The binder covered a largely polar surface of a bacterial DUF6429 domain-containing protein: a helical face rich in acidic residues and lysines, with neighbouring loops and part of a strand. It was an antibody Fv, whose heavy- and light-chain residues are prefixed H: and L: here. Target residues carry no prefix, and numbering is sequential along each chain. All structures and effects on binding were computed, not measured.

Target: MEEKIKELTLLLMYLTSFTERGYDVKKAWKGYDFDIMNNLDEQGFINSGRNRNKSVVITEDGEKYAEELIKKYGVEQ

Starting design: VH: EVQLVESGGGLVQPGGSLRLSCAASGFELEYYSLNWVRQAPGKGLEWVSWISTNGKKMYYADSVKGRFTISRDNAKNSLSLQMNSLRDEDTAVYYCARGLRSAYSKSREVWGQGTTVTVSS VL: DIQMTQSPSSVSASVGDRVTITCRASQGIDSWLAWYQQKPGKAPKFLIYAASSLASGVPSRFSGSGSGTDFTLTISSLQPEDFATYYCLQYHSHPLTFGGGTKVEIK

Structure prediction before any mutation:
Amino acid sequence: MEEKIKELTLLLMYLTSFTERGYDVKKAWKGYDFDIMNNLDEQGFINSGRNRNKSVVITEDGEKYAEELIKKYGVEQ
Amino acid sequence: EVQLVESGGGLVQPGGSLRLSCAASGFELEYYSLNWVRQAPGKGLEWVSWISTNGKKMYYADSVKGRFTISRDNAKNSLSLQMNSLRDEDTAVYYCARGLRSAYSKSREVWGQGTTVTVSS
Amino acid sequence: DIQMTQSPSSVSASVGDRVTITCRASQGIDSWLAWYQQKPGKAPKFLIYAASSLASGVPSRFSGSGSGTDFTLTISSLQPEDFATYYCLQYHSHPLTFGGGTKVEIK
């Protein structure tokens, strides 16, 4: 697995993230490569939860890493 | 209302054990990583332990490694700290907290009011 | 582990004074530093995250700066409610580590 593809996947999830009404957390839709999503979950950057939801939570660690990736890849905000 | 409430503090002799609990209300604990932070009387803040949102990763301060175990039960909306082999220097107010690693959200940080642990001969 | 050296340990100041508190990390932590205020008998209050971003409801007289290893909290004009102990926290790497604290006292 290429490290850059994993990084860009998390970054894309972050940049397209949304919040649910009543909660102060960033979420992303499932639908990226399964092995990448599992790796991000194992590293603690996302949380797929206990149910078969169509979305995942981007964790505090995931948000922090995504902000670093914004700088690394020169994404203007 | 978003709230964290610690319990289980008390007086214990050196070498003893104690289990602290932290109950969350007004939010789902499952979405947040969680921390224990302690403060000895008249001293500064010391981070103790952290647990990931799904409970698969845990970290500990060197001063408590091998003696303390952090755990969470997301279904019961609770966090725990099992403290074994207690020492005089473990005497402190213990806080549970969420949001200490915030990269972006100003509203995510929540602290409990603390529970007091006294380790005394 | 990343050591946080906070200075000074205490400062005596008057209302209206400018107060500067520093934290130095033993290795680079980018901008992953937070500042907290604590009054006796209370839980810490979140002031600043990501080195320079003010938490909600924090007065604009508080500001944070720095990146890498050297960080500063500044109170531009000290108010009576600002007499408290201030802590930095690095959250770049586990284990998380607090600075030793700075007590701001009435002169």
């Amino acid at each position: 697995m290429e490290e850059k593809i994993k990084e860009l996947t998390l970054l894309l999830m972050y940049l397209t993230s949304f919040t649910e009404r009543g909660y102060d957390v960033k979420k992303a839709w499932k639908g990226y490569d399964f092995d990448i999503m599992n790796n991000l979950d194992e590293q603690g950057f996302i949380n797929s939860g206990r149910n078969r939801n169509k979305s995942v939570v981007i964790t505090e660690d995931g948000e922090k890493y995504a902000e670093e990736l914004i700088k690394k890849y020169g994404v203007e905000q | 209302e978003v709230q964290l409430v610690e319990s289980g503090g008390g007086l214990v002799q050196p070498g003893g054990s104690l289990r602290l609990s932290c109950a969350a209300s007004g939010f789902e604990l499952e979405y947040y990583s969680l921390n224990w932070v302690r403060q000895a009387p008249g001293k500064g803040l010391e981070w103790v332990s952290w647990i990931s949102t799904n409970g698969k990763k845990m970290y500990y301060a060197d001063s408590v490694k091998g003696r303390f175990t952090i755990s969470r039960d997301n279904a019961k909306n609770s966090l725990s700290l099992q403290m074994n082999s207690l020492r005089d220097e473990d005497t402190a107010v213990y806080y549970c907290a969420r949001g200490l690693r915030s990269a972006y959200s100003k509203s995510r940080e929540v602290w409990g009011q603390g529970t007091t642990v006294t380790v005394s001969s | 582990d990343i050591q946080m050296t906070q200075s000074p340990s205490s400062v005596s100041a008057s209302v209206g004074d400018r107060v500067t508190i520093t934290c130095r990390a033993s290795q680079g932590i980018d901008s992953w530093l937070a500042w907290y205020q604590q009054k006796p008998g209370k839980a810490p209050k979140f002031l600043i995250y990501a080195a320079s971003s003010l938490a909600s409801g924090v007065p604009s007289r508080f500001s944070g700066s720095g990146s890498g290893t050297d960080f500063t909290l500044t109170i531009s004009s000290l108010q009576p409610e600002d007499f408290a102990t201030y802590y930095c926290l690095q959250y770049h790497s586990h284990p998380l580590t607090f600075g030793g604290g700075t007590k701001v006292e009435i002169k």

In the starting model, H:Tyr31 lay against Tyr23, Val25, Lys27 and Val57, while H:Ser33 hydrogen-bonded to Glu60. H:Arg108 linked the Asp24 backbone to Glu63, and L:Trp32 rested across Lys64, Glu67 and Glu68. The best design at each stage served as the baseline for the next mutant.

Relative to the starting design, H:R101L with H:A103R lowered predicted affinity. In CDR-H3, H:Arg101 had formed a salt bridge with Asp61, and H:Ala103 had sat against Glu63 and Lys64. The mutant could not be placed reliably. A long cation may have fitted poorly beside Lys64, but the replacements were not separated.

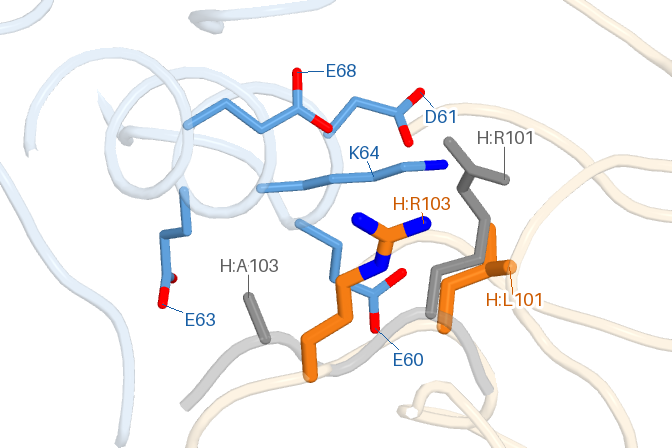
H:A103R and H:R101L near Glu60, Asp61, Glu63 and Lys64, with old side chains gray, new ones orange and target residues blue. In every panel, a dashed line is a polar contact in that particular model; the text counts only contacts that most of the models share.

H:Y32F with H:R101L rendered the binder more potent in predicted binding. H:Phe32 kept the tyrosine's contact with Val25 and added Asp24. H:Leu101 stayed against Glu60, giving up the Asp61 salt bridge but also removing a positive charge near Lys64. That relief may have outweighed the loss of both the bridge and a backbone hydrogen bond from H:Gly99 to Glu60. Both replacements entered the baseline.

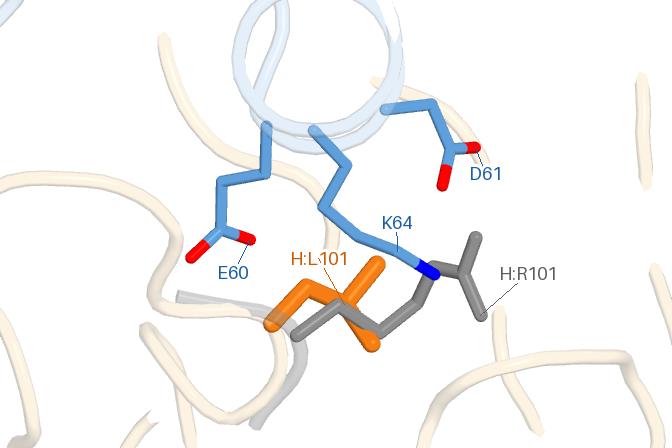
H:R101L beside Glu60, Asp61 and Lys64.

As for H:T53S with L:W32Y, the modelled binder ended up binding far worse. H:Thr53 had hydrogen-bonded to Asn47, while L:Trp32 had lain against Lys64 and Glu68 and hydrogen-bonded to the latter. No dependable pose emerged, so it was unclear which of the smaller side chains caused the loss.

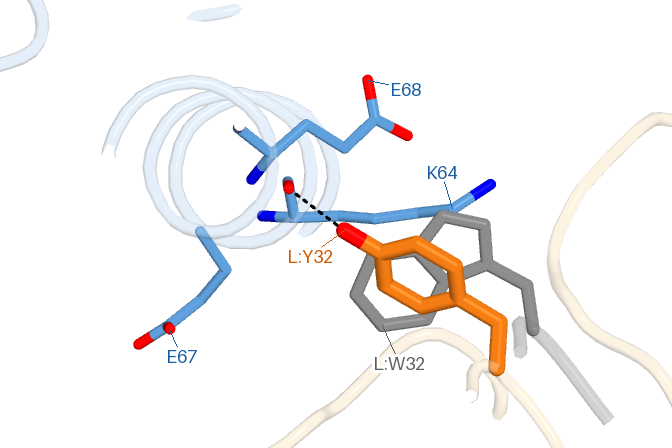
L:W32Y beside Lys64, Glu67 and Glu68.

With H:K57F, H:S107K and L:W32Y in place, the binder was predicted to underperform the baseline. H:Phe57 leaned on Gln43 where the lysine had hydrogen-bonded to its backbone, and H:Lys107 found no lasting partner. L:Tyr32 only grazed the helix, suggesting that a phenol could not replace the broader indole. New backbone hydrogen bonds from H:Ala103 and H:Tyr104 to Glu67 evidently did not compensate.

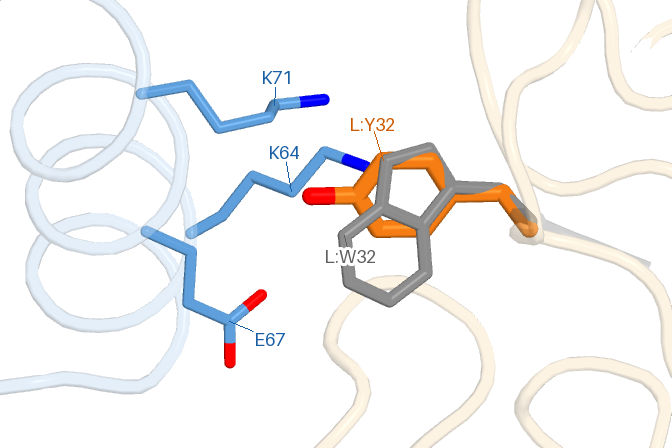
L:W32Y near Lys64, Glu67 and Lys71, with the old binder superimposed on the new pose.

The mutant carrying H:K57F and H:A103L lost much of its predicted affinity and had no well-defined binding mode. Phenylalanine could not donate the lysine's hydrogen bond to the Gln43 backbone, and leucine may have crowded Glu63 and Lys64. Together with the earlier arginine, this suggested limited room around H:Ala103.

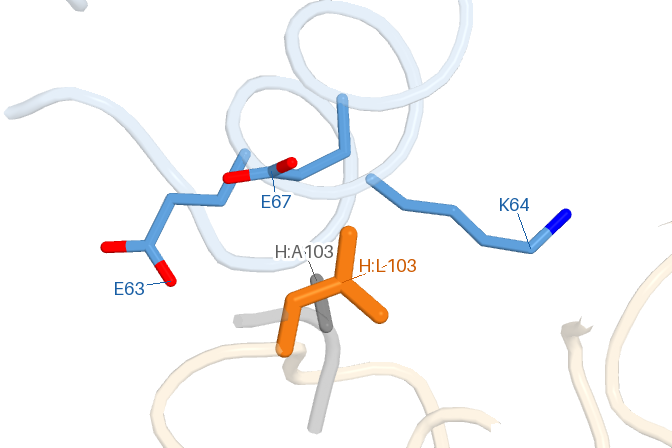
H:A103L beside Glu63, Lys64 and Glu67.

The binder with H:S52N, H:T53S and H:E109N was expected to bind more avidly than the baseline. In CDR-H2, H:Asn52 brushed Gln43, Gly44 and Asp61, where serine had made no stable contact, and H:Ser53 exchanged the threonine's hold on Asn47 for contact with Thr59. H:Tyr31 now met Asn47 and formed a main-chain hydrogen bond with Glu60. H:Asn109 stayed out of the interface, although removing a negative charge may have suited this acidic surface. All three were carried forward, and the tolerance of H:Ser53 here cast suspicion on L:W32Y in their earlier pairing.

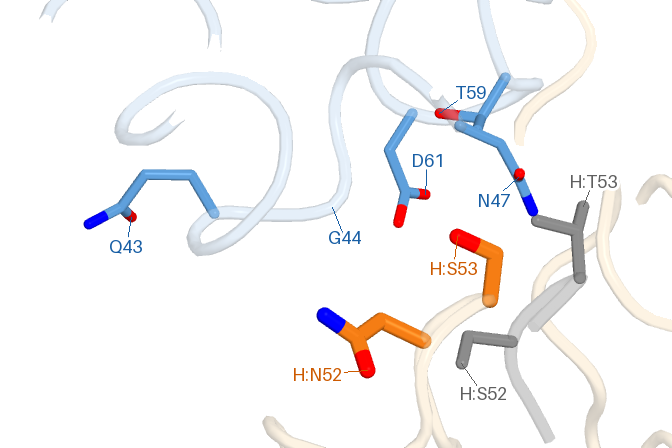
H:T53S and H:S52N among Gln43, Gly44, Asn47, Thr59 and Asp61.

Against this baseline, H:L100F with L:S31N raised computed affinity. H:Phe100 preserved the leucine's backbone hydrogen bond to Glu60. In CDR-L1, L:Asn31 hydrogen-bonded to Lys71, which the shorter serine had scarcely reached, and H:Ser53 gained a hydrogen bond to Asp61. These polar additions offered a plausible explanation, and both replacements were retained.

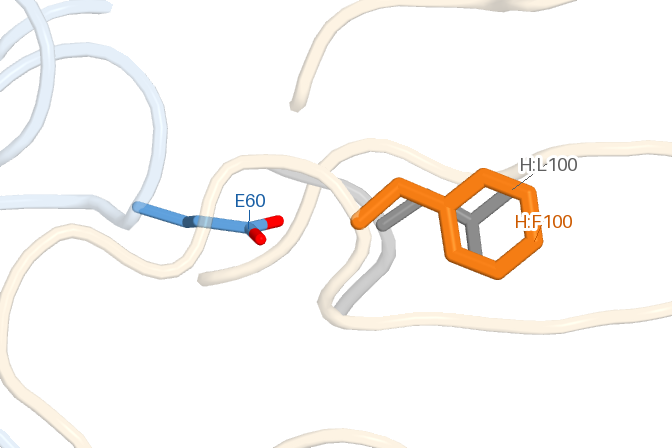
H:L100F beside Glu60.

H:Y31F with H:G99H made predicted binding far weaker. H:Phe31 reproduced the tyrosine's contacts, and H:His99, like glycine, only skimmed Glu60. The losses lay further along CDR-H3, where H:Ala103 left Glu67 and H:Arg108 lost its bonds to Asp24 and Glu63. Adding a side chain at H:Gly99 may have altered the loop's shape.

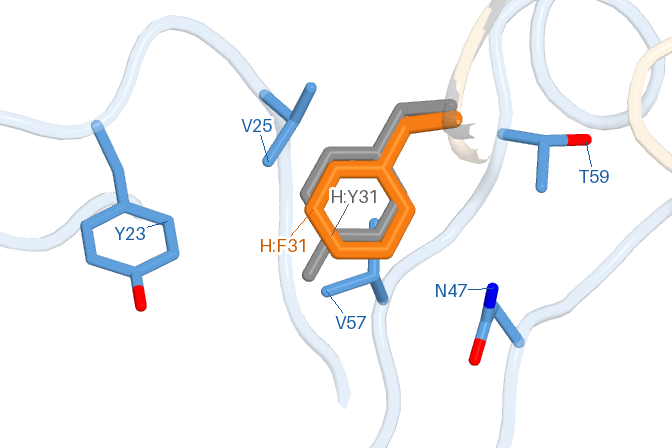
H:Y31F among Tyr23, Val25, Asn47, Val57 and Thr59.

With H:L101Y, L:W32Y and L:Y91V, the binder ended up binding worse in the model. H:Tyr101 maintained the leucine's contacts with Glu60 and Lys64, but L:Tyr32 again made only glancing contact with the helix. In CDR-L3, L:Val91 lost the tyrosine's close fit and backbone hydrogen bond to Lys64. Reduced aromatic coverage by the light chain therefore seemed the likelier cause.

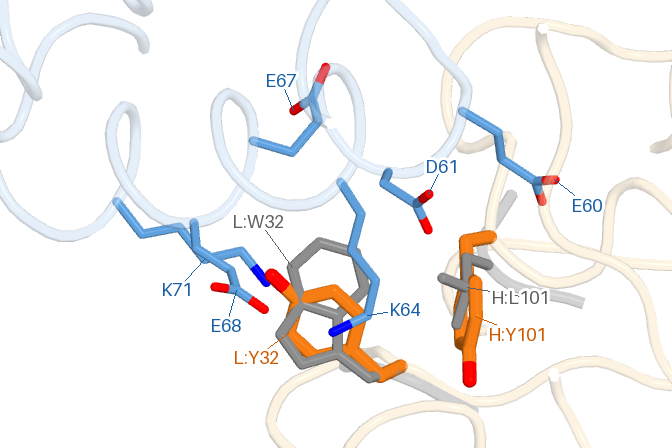
H:L101Y and L:W32Y near Glu60, Lys64, Glu67, Glu68 and Lys71.

With H:Y31V and H:S33H in CDR-H1, predicted binding fell far below the baseline. H:Tyr31 had spanned Val25, Asn47 and Val57, and H:Ser33 had held Glu60 through both backbone and side chain. The mutant's placement was too uncertain to assign contacts. Valine may have been too short for the first role, or histidine too bulky for the second.

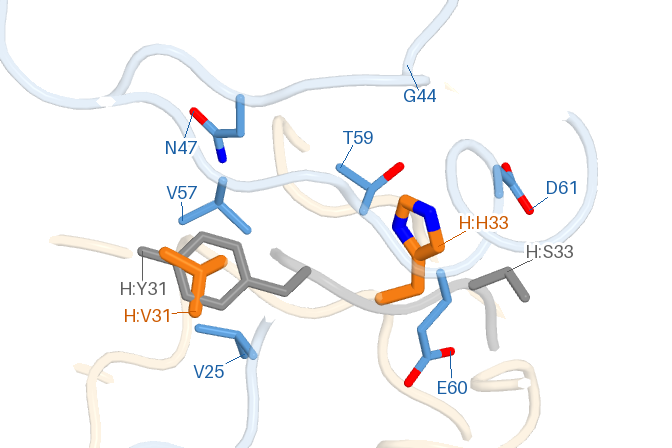
H:Y31V and H:S33H near Val25, Asn47, Val57 and Glu60.

The mutant combining H:L101I and H:R108W suffered a large loss of computed affinity. H:Ile101 kept the backbone hydrogen bond to Glu60 but no longer nestled against Glu60 and Lys64, perhaps because it branches nearer the backbone. H:Trp108 made no persistent contact, forfeiting the arginine's Glu63 salt bridge and Asp24 backbone bond. A new hydrogen bond from H:Ser107 to Asp24 was apparently a poor substitute.

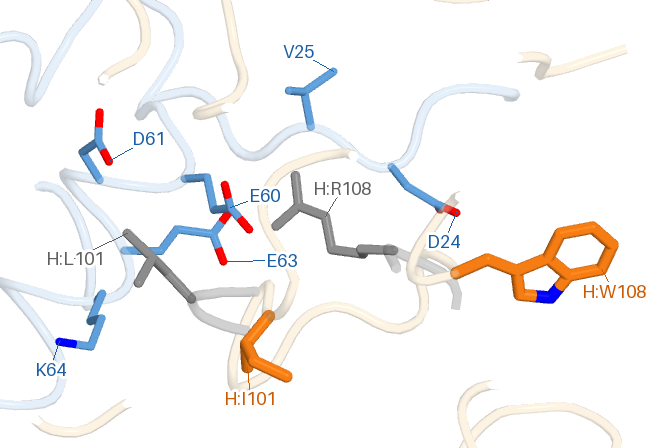
H:R108W and H:L101I near Asp24, Glu60, Glu63 and Lys64.

The binder with H:S107G and L:N31H was expected to bind far less avidly than the baseline. Neither H:Ser107 nor its replacement engaged the target consistently. L:His31 lost the asparagine's hydrogen bond to Lys71, and H:Ala103 parted from Glu67. Glycine may also have loosened CDR-H3, so the loss could not be assigned to the light chain alone.

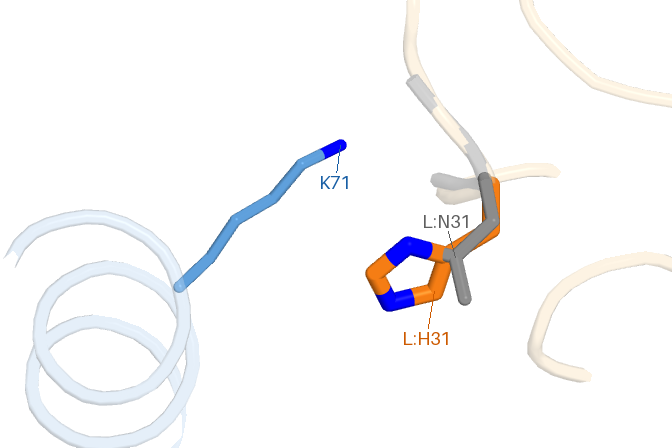
L:N31H beside Lys71.

Compared with the baseline, H:G99Y with L:Y91E sharply lowered predicted affinity. L:Glu91 kept the backbone hydrogen bond to Lys64 but lost the ring's packing and, despite its complementary charge, formed no salt bridge. H:Tyr99 remained marginal to Glu60, while H:Leu101 lost its bond to Glu60 and its contact with Lys64. H:Tyr104 gained contacts with Tyr14, Glu67 and Gln77, consistent with an unproductive rearrangement of CDR-H3.

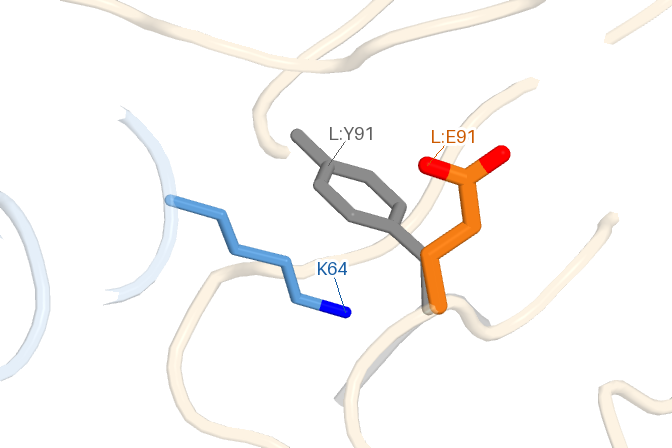
L:Y91E beside Lys64.

H:E30R with H:Y31A left the modelled binder much less potent. H:Arg30 engaged Asn47 more extensively than glutamate had and reached Val57, but brought positive charge close to Lys27. H:Ala31 retained Val25 and the main-chain bond to Glu60 while losing Asn47 and Val57, and H:Ser53 released Asp61. Both repulsion and removal of the ring could have contributed.

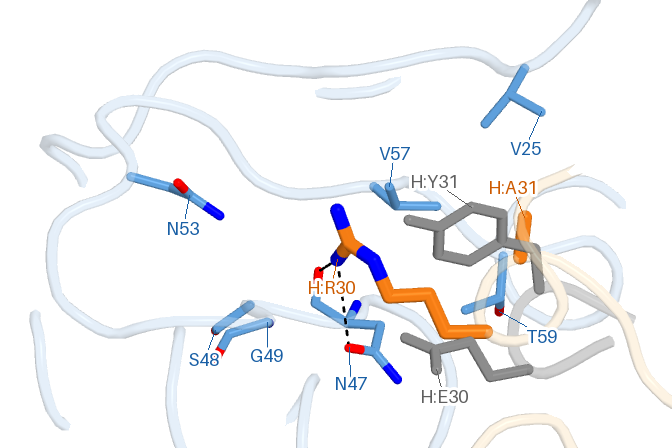
H:Y31A and H:E30R near Val25, Asn47, Val57 and Thr59.

As for H:G99Y with H:S105Y, predicted binding ended up far worse. H:Tyr105 reached Asp24 and hydrogen-bonded to the Tyr23 backbone, where serine had lacked a partner, while H:Tyr99 again hardly met Glu60. However, H:Ser33 lost its backbone bond to Glu60, H:Ala103 its contact with Glu67, and H:Arg108 its bond to Asp24. The pattern again suggested that bulk at H:Gly99 disturbed established contacts.

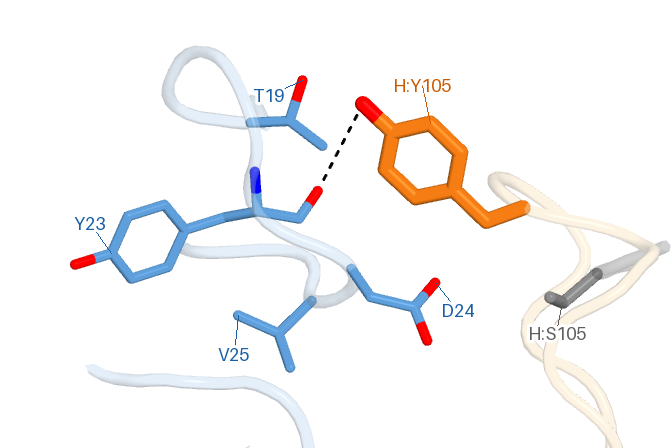
H:S105Y near Thr19, Tyr23, Asp24 and Val25.

With H:L101G and H:S107K in place, the binder trailed the baseline in computed affinity. H:Lys107, like serine, made no sustained contact. H:Gly101 lost the leucine's backbone bond to Glu60 and its close packing against Glu60 and Lys64. Hydrogen bonds from H:Phe100 to Glu60 and from H:Ser53 to Asp61 also disappeared, suggesting that leucine had helped position its neighbours.

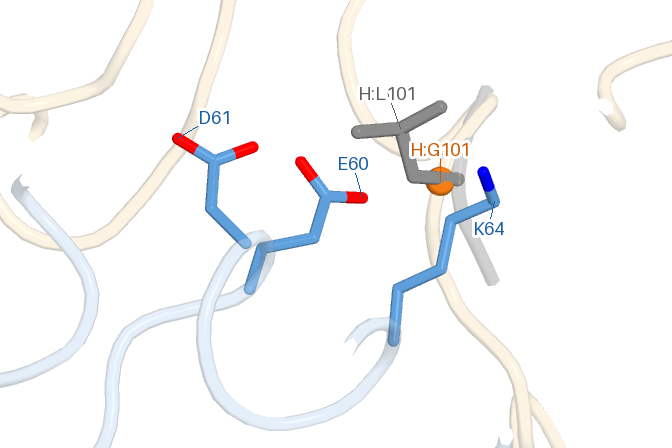
H:L101G beside Glu60, Asp61 and Lys64.

The best design overall carried H:Y32F, H:S52N, H:T53S, H:L100F, H:R101L, H:E109N and L:S31N. Its interface was confidently modelled, and it was predicted to bind far better than the starting design.

Final design: VH: EVQLVESGGGLVQPGGSLRLSCAASGFELEYFSLNWVRQAPGKGLEWVSWINSNGKKMYYADSVKGRFTISRDNAKNSLSLQMNSLRDEDTAVYYCARGFLSAYSKSRNVWGQGTTVTVSS VL: DIQMTQSPSSVSASVGDRVTITCRASQGIDNWLAWYQQKPGKAPKFLIYAASSLASGVPSRFSGSGSGTDFTLTISSLQPEDFATYYCLQYHSHPLTFGGGTKVEIK

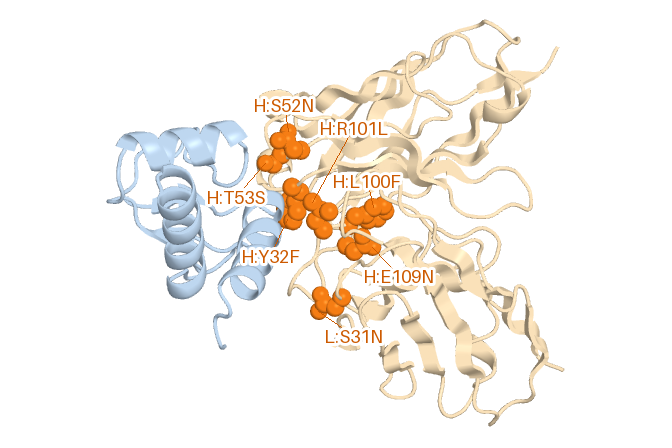
The final complex, with the target pale blue, the binder pale orange and side chains that differ from the start as orange spheres.

Because replacements were always combined, the preferences at single positions remained inferences. The predictions favored a binder that surrounded Glu60 with hydrogen bonds, from H:Ser33 and the backbones of H:Tyr31, H:Phe100 and H:Leu101. They favored uncharged leucine at H:101 against Glu60 and Lys64, and arginine at H:108, where Glu63 and the Asp24 backbone could accept it. Large aromatic side chains suited the flanks, with H:Tyr31 over Val25, Asn47 and Val57, L:Trp32 across the helix, and L:Tyr91 on Lys64. Compact polar residues completed the interface, H:Ser53 at Asp61 and L:Asn31 at Lys71.

The predictions disfavored mutants that enlarged H:Gly99 or H:Ala103, shrank those aromatic residues, or placed arginine beside a target lysine. New contacts at the periphery did not make up for weakening the hold on Glu60, Glu63 and Lys64.